# Shaping a minibinder against YgiN

The starting design, a 77-residue minibinder, lays three strands and its C-terminal loop against a helical stretch of the target, the quinol monooxygenase YgiN from the Telluria group.

Target sequence: MLAESTAVPHLLLRHVVLFAFKNDAPADAVDAVVAGFAKLPDAIPGIVGYETGTNVSPEGLNDGYTHCFMLTFSSAEARDDYLNHPAHVRFVKTLASCLERSLVIDYWAQQRPGPEEEQARILASVS

Starting binder: QRVRFRDDDDERKARRLLRRLRRRFGTDATLIAFFYIYNDDGEEEGVFVFRLPDGSYVYAPSSDDDDDDYYEFHTLP

Computed backbone of the complex, before any changes:
Amino acid sequence: MLAESTAVPHLLLRHVVLFAFKNDAPADAVDAVVAGFAKLPDAIPGIVGYETGTNVSPEGLNDGYTHCFMLTFSSAEARDDYLNHPAHVRFVKTLASCLERSLVIDYWAQQRPGPEEEQARILASVS
Amino acid sequence: QRVRFRDDDDERKARRLLRRLRRRFGTDATLIAFFYIYNDDGEEEGVFVFRLPDGSYVYAPSSDDDDDDYYEFHTLP
């Protein structure tokens, strides 16, 4: 059981996963990983957002990571349930033959107020 | 919640693996789940999931040979 101090009820939790594949990974093995990851939102409750893409940065600063997957959860408990879910474990087992490295960042999403929200806040503060 | 096992062999392996994790990572490591998944060939495989003291999760298949100190625990990204 996770401590209550990890819950932030007004923020969403982003779970960002970067994959770097082995140089000799077959293209169809990489495609299968992408397709397998995409099935997890349907198999695992609590995923409230899912997006993915491949690196298009021209800077050469991606350190071999080519694929990014961002999952969104409404709580740390939902994120933890995902991590230990049988469907996730089964998916992770399929990575061993083609994955070189992974990099994972979890964070509570901080949002900068938009122009409309900032204007409303300014108007409310005038006294 | 209490982890359920189908047989005593899996329970003994779980205890052995947990002792190894606690020796390496600290006494706060815990077993949180044991469940079955289907492998690519349709065979059923048991999997232990552990939580490490730093809050991360690792798994170990129940079918892996674990008779020595070189047993590998796998991260869950």
């Amino acid at each position: 059981m996770l401590a209550e101090s990890t819950a932030v009820p007004h923020l969403l939790l982003r779970h960002v996963v970067l994959f770097a594949f082995k140089n000799d990974a077959p293209a169809d093995a990489v495609d299968a990983v992408v397709a397998g990851f995409a099935k997890l939102p349907d198999a695992i409750p609590g995923i409230v957002g899912y997006e993915t893409g491949t690196n298009v940065s021209p800077e050469g600063l991606n350190d071999g990571y080519t694929h990014c997957f961002m999952l969104t959860f409404s709580s740390a408990e939902a994120r933890d349930d995902y991590l230990n879910h049988p469907a996730h474990v089964r998916f992770v087992k399929t990575l061993a033959s083609c994955l070189e490295r992974s990099l994972v960042i979890d964070y509570w999403a901080q949002q900068r107020p938009g122009p409309e929200e900032e204007q409303a806040r300014i108007l409310a503060s005038v006294s | 919640q209490r982890v359920r096992f189908r047989d005593d062999d899996d329970e003994r392996k779980a205890r052995r693996l947990l002792r190894r994790l606690r020796r390496r990572f600290g006494t706060d490591a815990t077993l949180i789940a044991f469940f079955y998944i289907y492998n690519d060939d349709g065979e059923e495989e048991g999997v232990f999931v552990f939580r490490l003291p730093d809050g991360s999760y690792v798994y170990a298949p129940s079918s892996d040979d674990d008779d020595d100190d070189y047993y590998e625990f796998h991260t869950l990204p």

All structures and binding effects here are computed predictions, not measurements.

Binder residues I32, V49 and Y57 gather around target N84, while F35, V47, Y59 and L76 surround target V89. Binder I37 lies against target P86, R90 and K93, and binder E45 forms a salt bridge with K93. The binder's terminal P77 makes a backbone hydrogen bond to target H88. This design is the current lead at the outset, and every change is made in the binder.

## Y57W+L76Y

Y57, on the third strand, touches target D80, L83 and N84; L76, in the terminal loop, touches target H88, V89 and V92. Owing to Y57W+L76Y, the complex is predicted to weaken greatly. No reliable binding arrangement emerges. Both side chains grow, so crowding is plausible at either site.

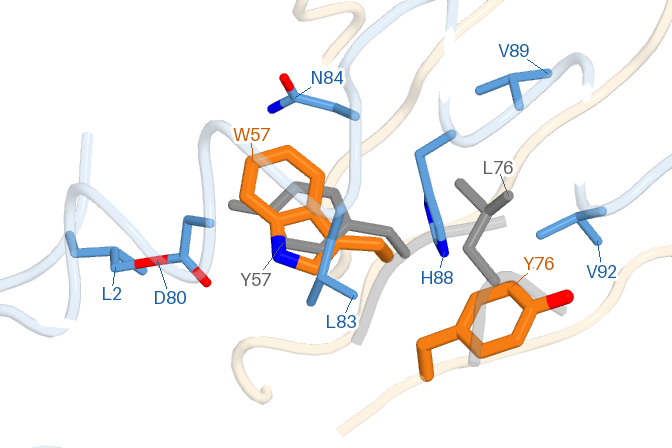
Y57W+L76Y overlaid on the earlier pose near target D80, L83, N84, H88 and V89, with old side chains gray, new ones orange and target residues blue. These views use one predicted model apiece and draw its polar contacts as dashes; the text counts only contacts that most of the models share.

## V49L+R51E

On the second strand, V49 touches target N84, while R51 has no steady partner. The V49L+R51E variant is expected to bind far worse. Its placement is uncertain, but leucine may be too bulky, or glutamate may be repelled by target D80.

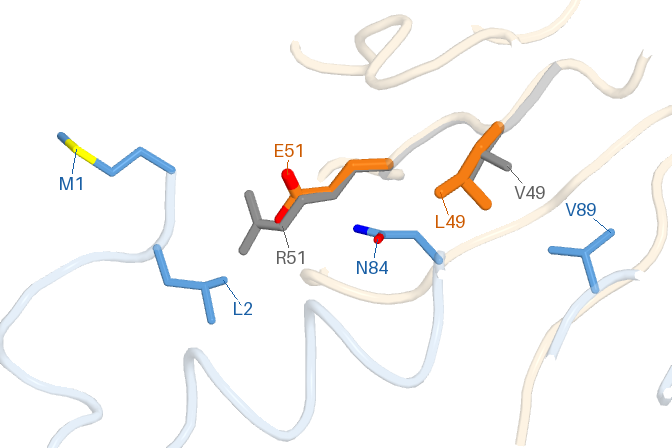
V49L+R51E overlaid on the earlier pose, near target M1, L2, N84 and V89.

## F35R+Y57K

F35, on the first strand, covers target P86 and V89, and Y57 meets target D80, L83 and N84. F35R+Y57K makes the design a far worse binder in the prediction. It finds no dependable position, perhaps because flexible cations replace two packing rings near a helix already carrying R90 and K93.

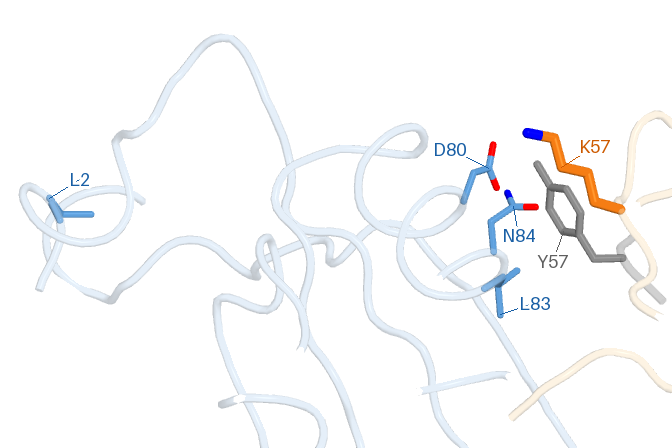
Y57K beside target L2, D80, L83 and N84.

## Y38F+L76V

Y38 makes a backbone hydrogen bond to target R90, and L76 rests against target H88, V89 and V92. In the model, Y38F+L76V appears to compromise binding severely. The new contacts cannot be trusted. Phenylalanine keeps the same backbone, so valine's shorter reach is a suspect, though the missing hydroxyl could also matter.

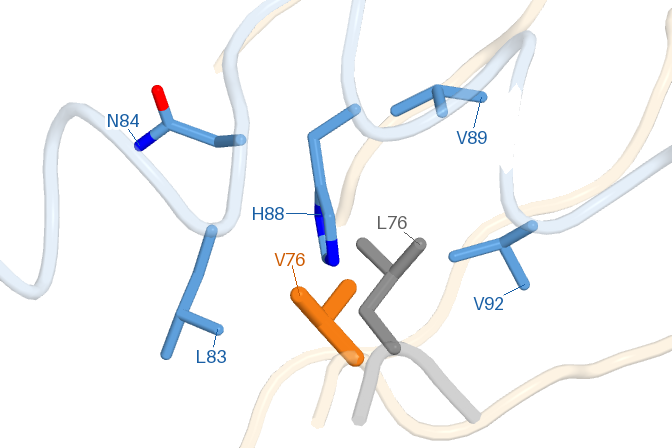
L76V overlaid on the earlier pose, near target H88, V89 and V92.

## A33N+I37D

On the first strand, A33 has no steady contact, while I37 touches target P86, R90 and K93. Owing to A33N+I37D, the modelled complex strengthens greatly, and this variant becomes the current lead.

D37 forms salt bridges with both R90 and K93, whereas N33 only grazes target N84 and P86. Binder F35 now reaches R90, binder V47 reaches K93, and the backbone hydrogen bond to R90 passes from binder Y38 to Y36. Placing a carboxylate between two cations is the likeliest explanation, although neither change is tested alone.

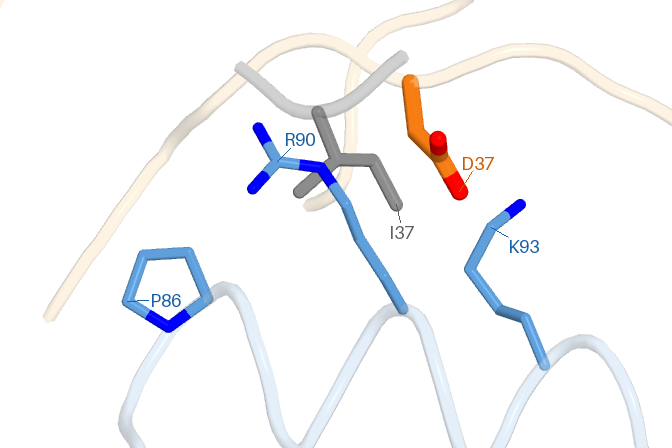
I37D beside target P86, R90 and K93.

## F35L+P77F

F35 now touches target P86, V89 and R90, and P77 contacts target H88 and V92. The F35L+P77F variant is predicted to bind much worse. F77 reaches further, to target F19, L95, L99 and S102, but L35 keeps only P86, and binder Y36 loses its bond to R90. The new hydrophobic contacts may not repay a loosened first strand.

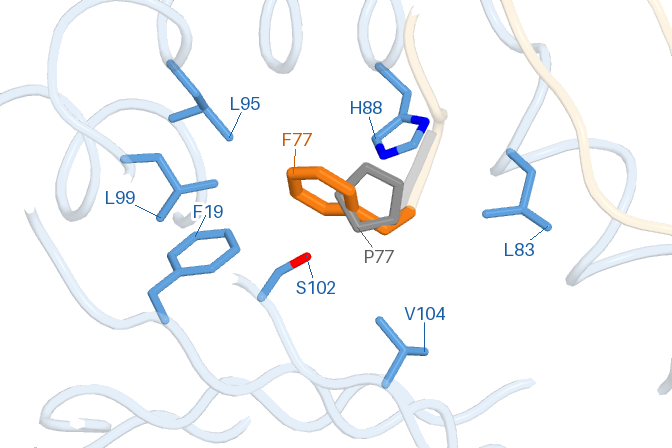
P77F among target F19, H88, L95, L99 and S102.

## F35V+Y57F

F35 spans target P86, V89 and R90, while Y57 lies along target D80, L83 and N84. F35V+Y57F makes predicted binding far worse. No convincing complex forms in the model. Valine probably cannot cover the surface that the ring does, but this pair alone cannot separate the two effects.

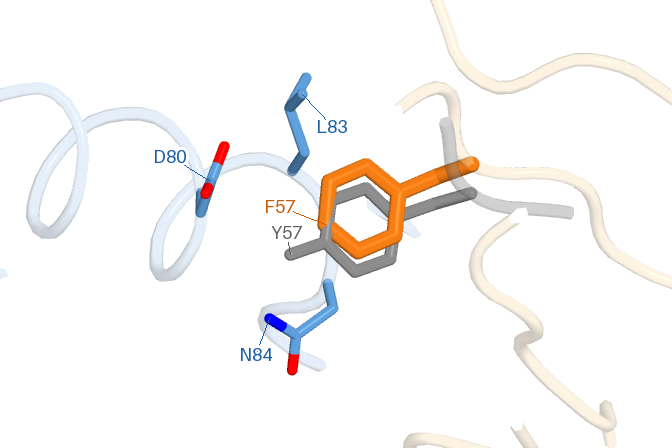
Y57F beside target D80, L83 and N84.

## I32M+R51Q

I32 touches target N84 from the first strand, and R51 just brushes target D80. By computation, I32M+R51Q appears roughly neutral, and the current lead stays. M32 only skims N84, Q51 has no steady partner, and binder Y57 loses D80. A new hydrogen bond from binder N33 to the N84 backbone may offset these losses.

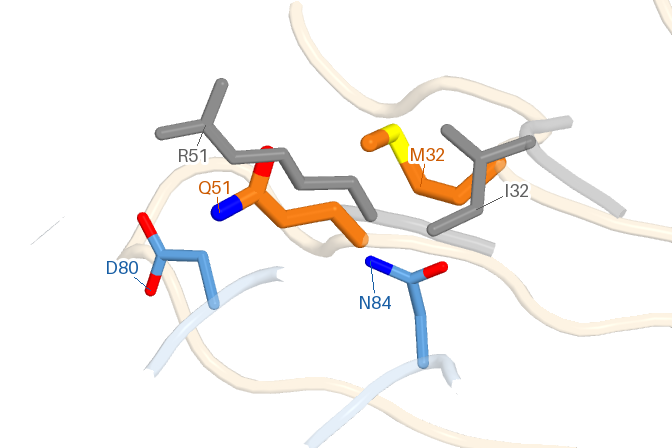
I32M+R51Q beside target D80 and N84.

## D40E+Y57F

D40 sits in a loop without steady target contact; Y57 touches target D80, L83 and N84. Owing to D40E+Y57F, the complex is predicted to strengthen, and both changes enter the current lead.

F57 keeps the same partners and E40 gains none, so contacts do not explain the gain. Shedding a hydroxyl may make the ring easier to bury. The result also points to F35V as the likelier problem in F35V+Y57F.

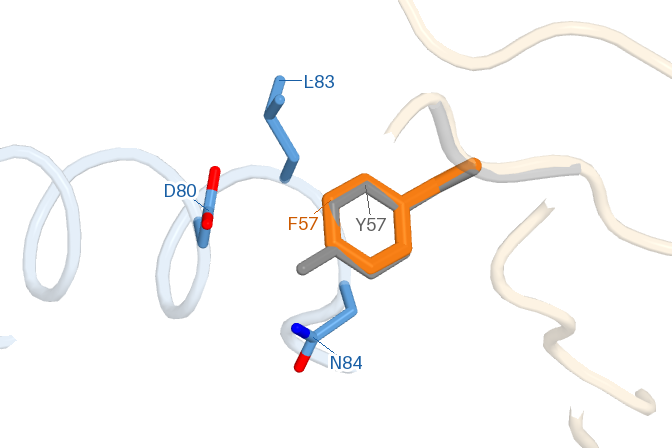
Y57F with target D80, L83 and N84.

## D37H+F57M

D37 pairs with target R90 and K93, and F57 covers target D80, L83 and N84. The D37H+F57M variant is expected to bind far worse. H37 touches K93 but forms neither salt bridge, M57 loses N84, and binder F35 and Y36 let go of R90. Losing the negative charge probably matters, and losing the ring may add to the cost.

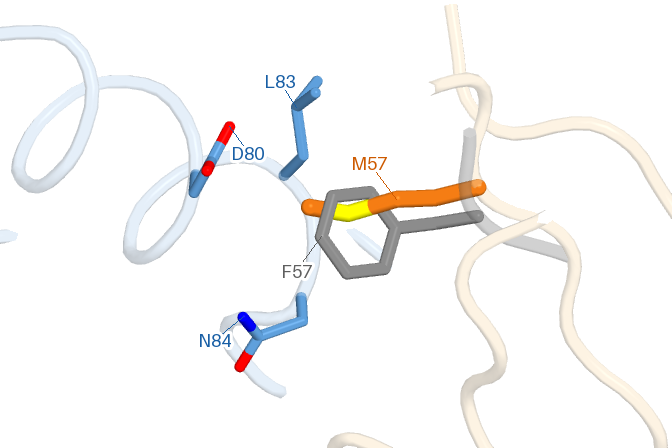
F57M beside target D80, L83 and N84.

## D37E+P77Y

D37 bridges target R90 and K93, while P77 meets target H88 and V92. D37E+P77Y makes the modelled binding much weaker. E37 retains both salt bridges and Y77 reaches the hydrophobic patch around target F19, yet binder Y36, V47 and V49 lose their contacts with R90, K93 and V89, respectively. Either larger side chain may push the sheet out of position.

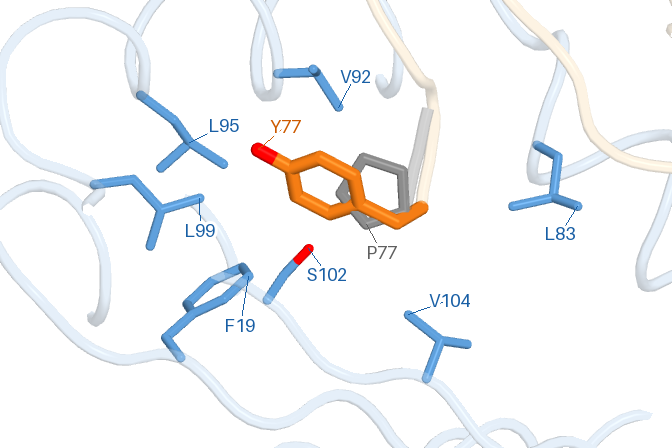
P77Y among target F19, V92, L95, L99 and S102.

## I32V+L76F

I32 contacts target N84, and L76 sits against target H88, V89 and V92. In the prediction, I32V+L76F appears to compromise binding. V32 still touches N84, but F76 loses V92, and binder P77 gives up its hydrogen bond to H88 while reaching target L99. This suggests that the bulkier ring displaces the tail.

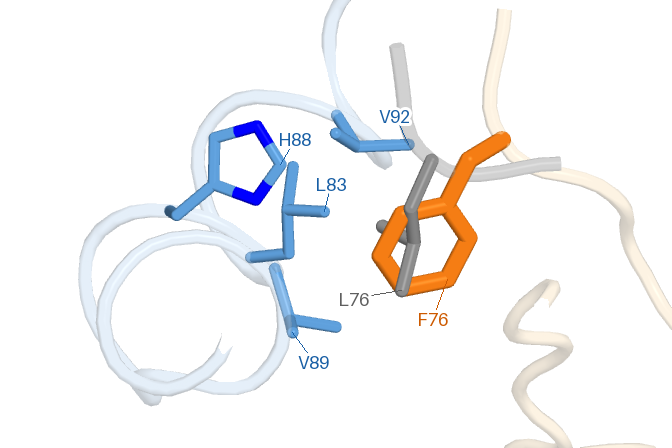
L76F beside target L83, H88, V89 and V92.

## R20I+I32V

R20, in the binder's helix, has no steady target contact, and I32 touches target N84. Owing to R20I+I32V, the computed complex strengthens, making this the current lead.

V32 keeps N84, and binder N33 gains a hydrogen bond to that residue's backbone. The same bond appears in variants that do not improve, so it is not a sufficient explanation. I20 has no steady partner either, and any effect it has is probably indirect. L76F now looks the likelier liability in the previous pair.

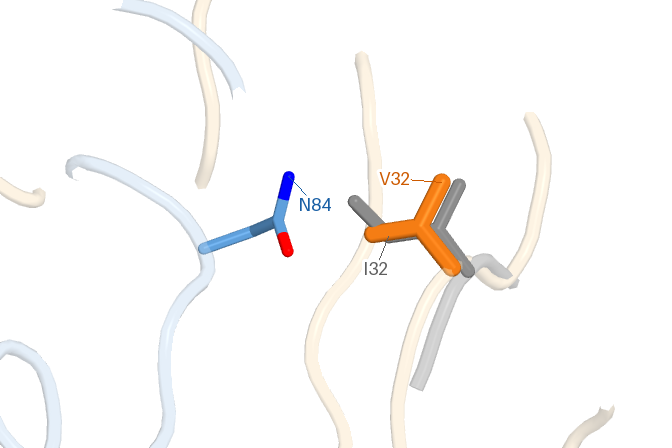
I32V beside target N84.

## D37I+P77F

D37 holds target R90 and K93, and P77 now contacts target H88, V92 and S102. The D37I+P77F variant is predicted to bind far worse. I37 touches only K93, and binder F35 and Y36 lose R90. F77 spreads over target F19, L95, L99 and V104, but that burial apparently cannot replace the salt bridges and may itself disturb the fit.

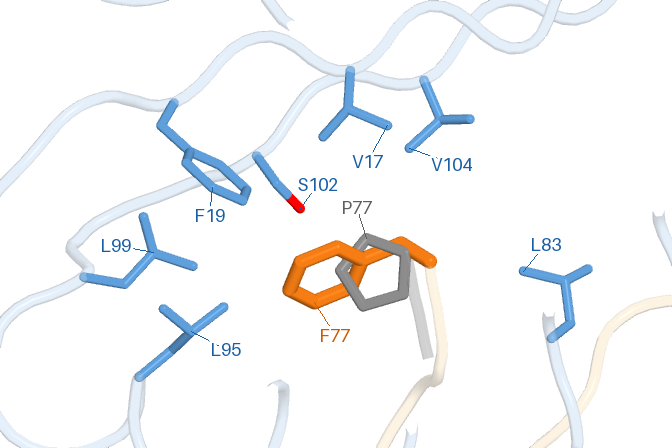
P77F among target V17, F19, L95, L99, S102 and V104.

## L76F+P77I

Together, L76 and P77 cover target H88, V89, V92 and S102. L76F+P77I makes the design bind far worse in the model. F76 adds target L83 and I77 reaches target F19, L95 and L99, but both lose V92, and the backbone hydrogen bond to H88 disappears. The tail's exact seating seems to count for more than extra hydrophobic surface.

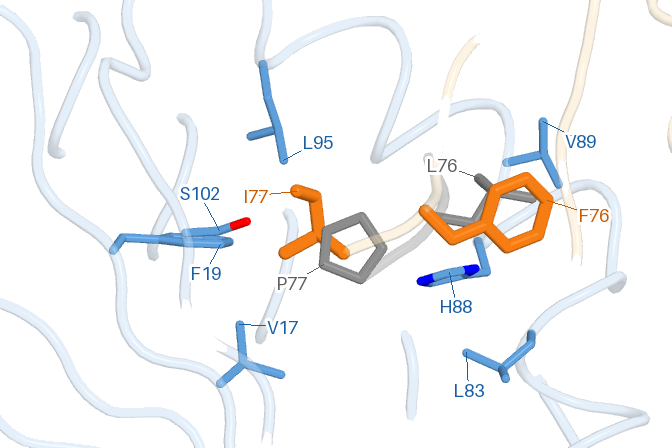
L76F+P77I among target F19, L83, H88, V89, L95 and S102.

## F57N+L76P

F57 lies against target D80, L83 and N84, and L76 against target H88, V89 and V92. By computation, F57N+L76P appears to compromise binding severely. The binder cannot be placed reliably. Small, polar asparagine probably forfeits the ring's packing, while proline may both shorten the loop's reach and distort its backbone.

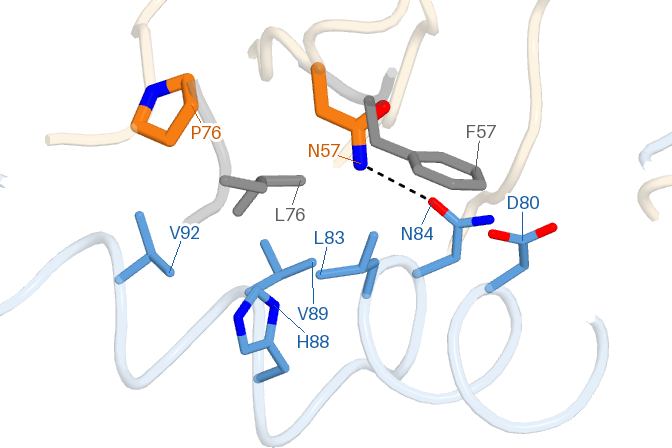
F57N+L76P beside target D80, L83, N84, H88, V89 and V92.

## V47A+P77K

V47 touches target K93 from the second strand, and P77 contacts target H88, V92 and S102. Owing to V47A+P77K, the complex is expected to weaken greatly. A47 has no steady contact, K77 keeps only the backbone bond to H88, and binder Y36, V49 and L76 also lose contacts. Alanine is plausibly too short, and lysine ill suited to a largely nonpolar patch.

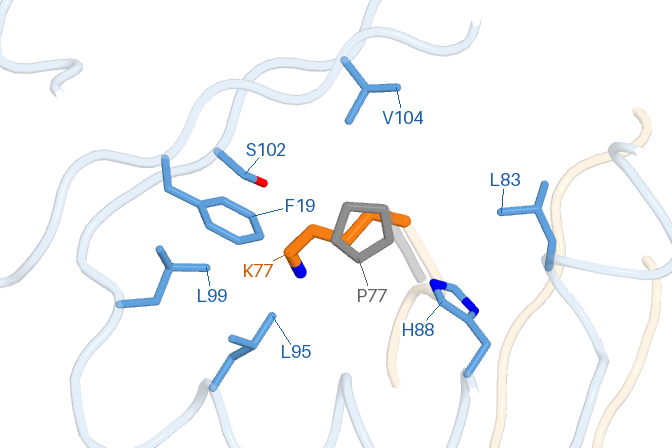
P77K among target F19, H88, L95, L99 and S102.

## What the target wants from a binder

The best design overall carries R20I+I32V+A33N+I37D+D40E+Y57F. It is predicted to bind far better than the starting design, with a confidently modelled interface.

Final binder: QRVRFRDDDDERKARRLLRILRRRFGTDATLVNFFYDYNEDGEEEGVFVFRLPDGSFVYAPSSDDDDDDYYEFHTLP

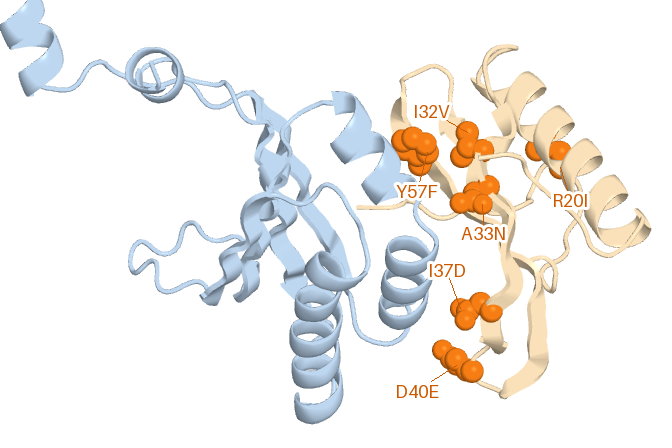
The final complex, with the target pale blue, the binder pale orange and side chains that differ from the start as orange spheres.

The predictions favor acidic side chains facing target R90 and K93. Binder D37 pairs with both, E45 adds a salt bridge to K93, and the Y36 backbone bonds to R90. Beside this charged cluster, they favor retaining the aromatic F35 and Y59 and the compact V47 and V49 over target P86, V89 and K93, although Y59 and E45 are never varied.

Around target D80, L83 and N84, the favored arrangement is phenylalanine at binder position 57, supported by a small hydrophobic V32, a hydrogen-bonding N33 and an R51 salt bridge to D80. At the tail, it is L76 and P77, seated against target H88 and V92.

The predictions argue against removing the charge at position 37, giving up the rings at 35 and 57, or resizing the tail residues, even to reach the patch around target F19. Because the changes come in pairs, these preferences are inferences, but added hydrophobic contact repeatedly fails to make up for disturbed contacts with the target helix.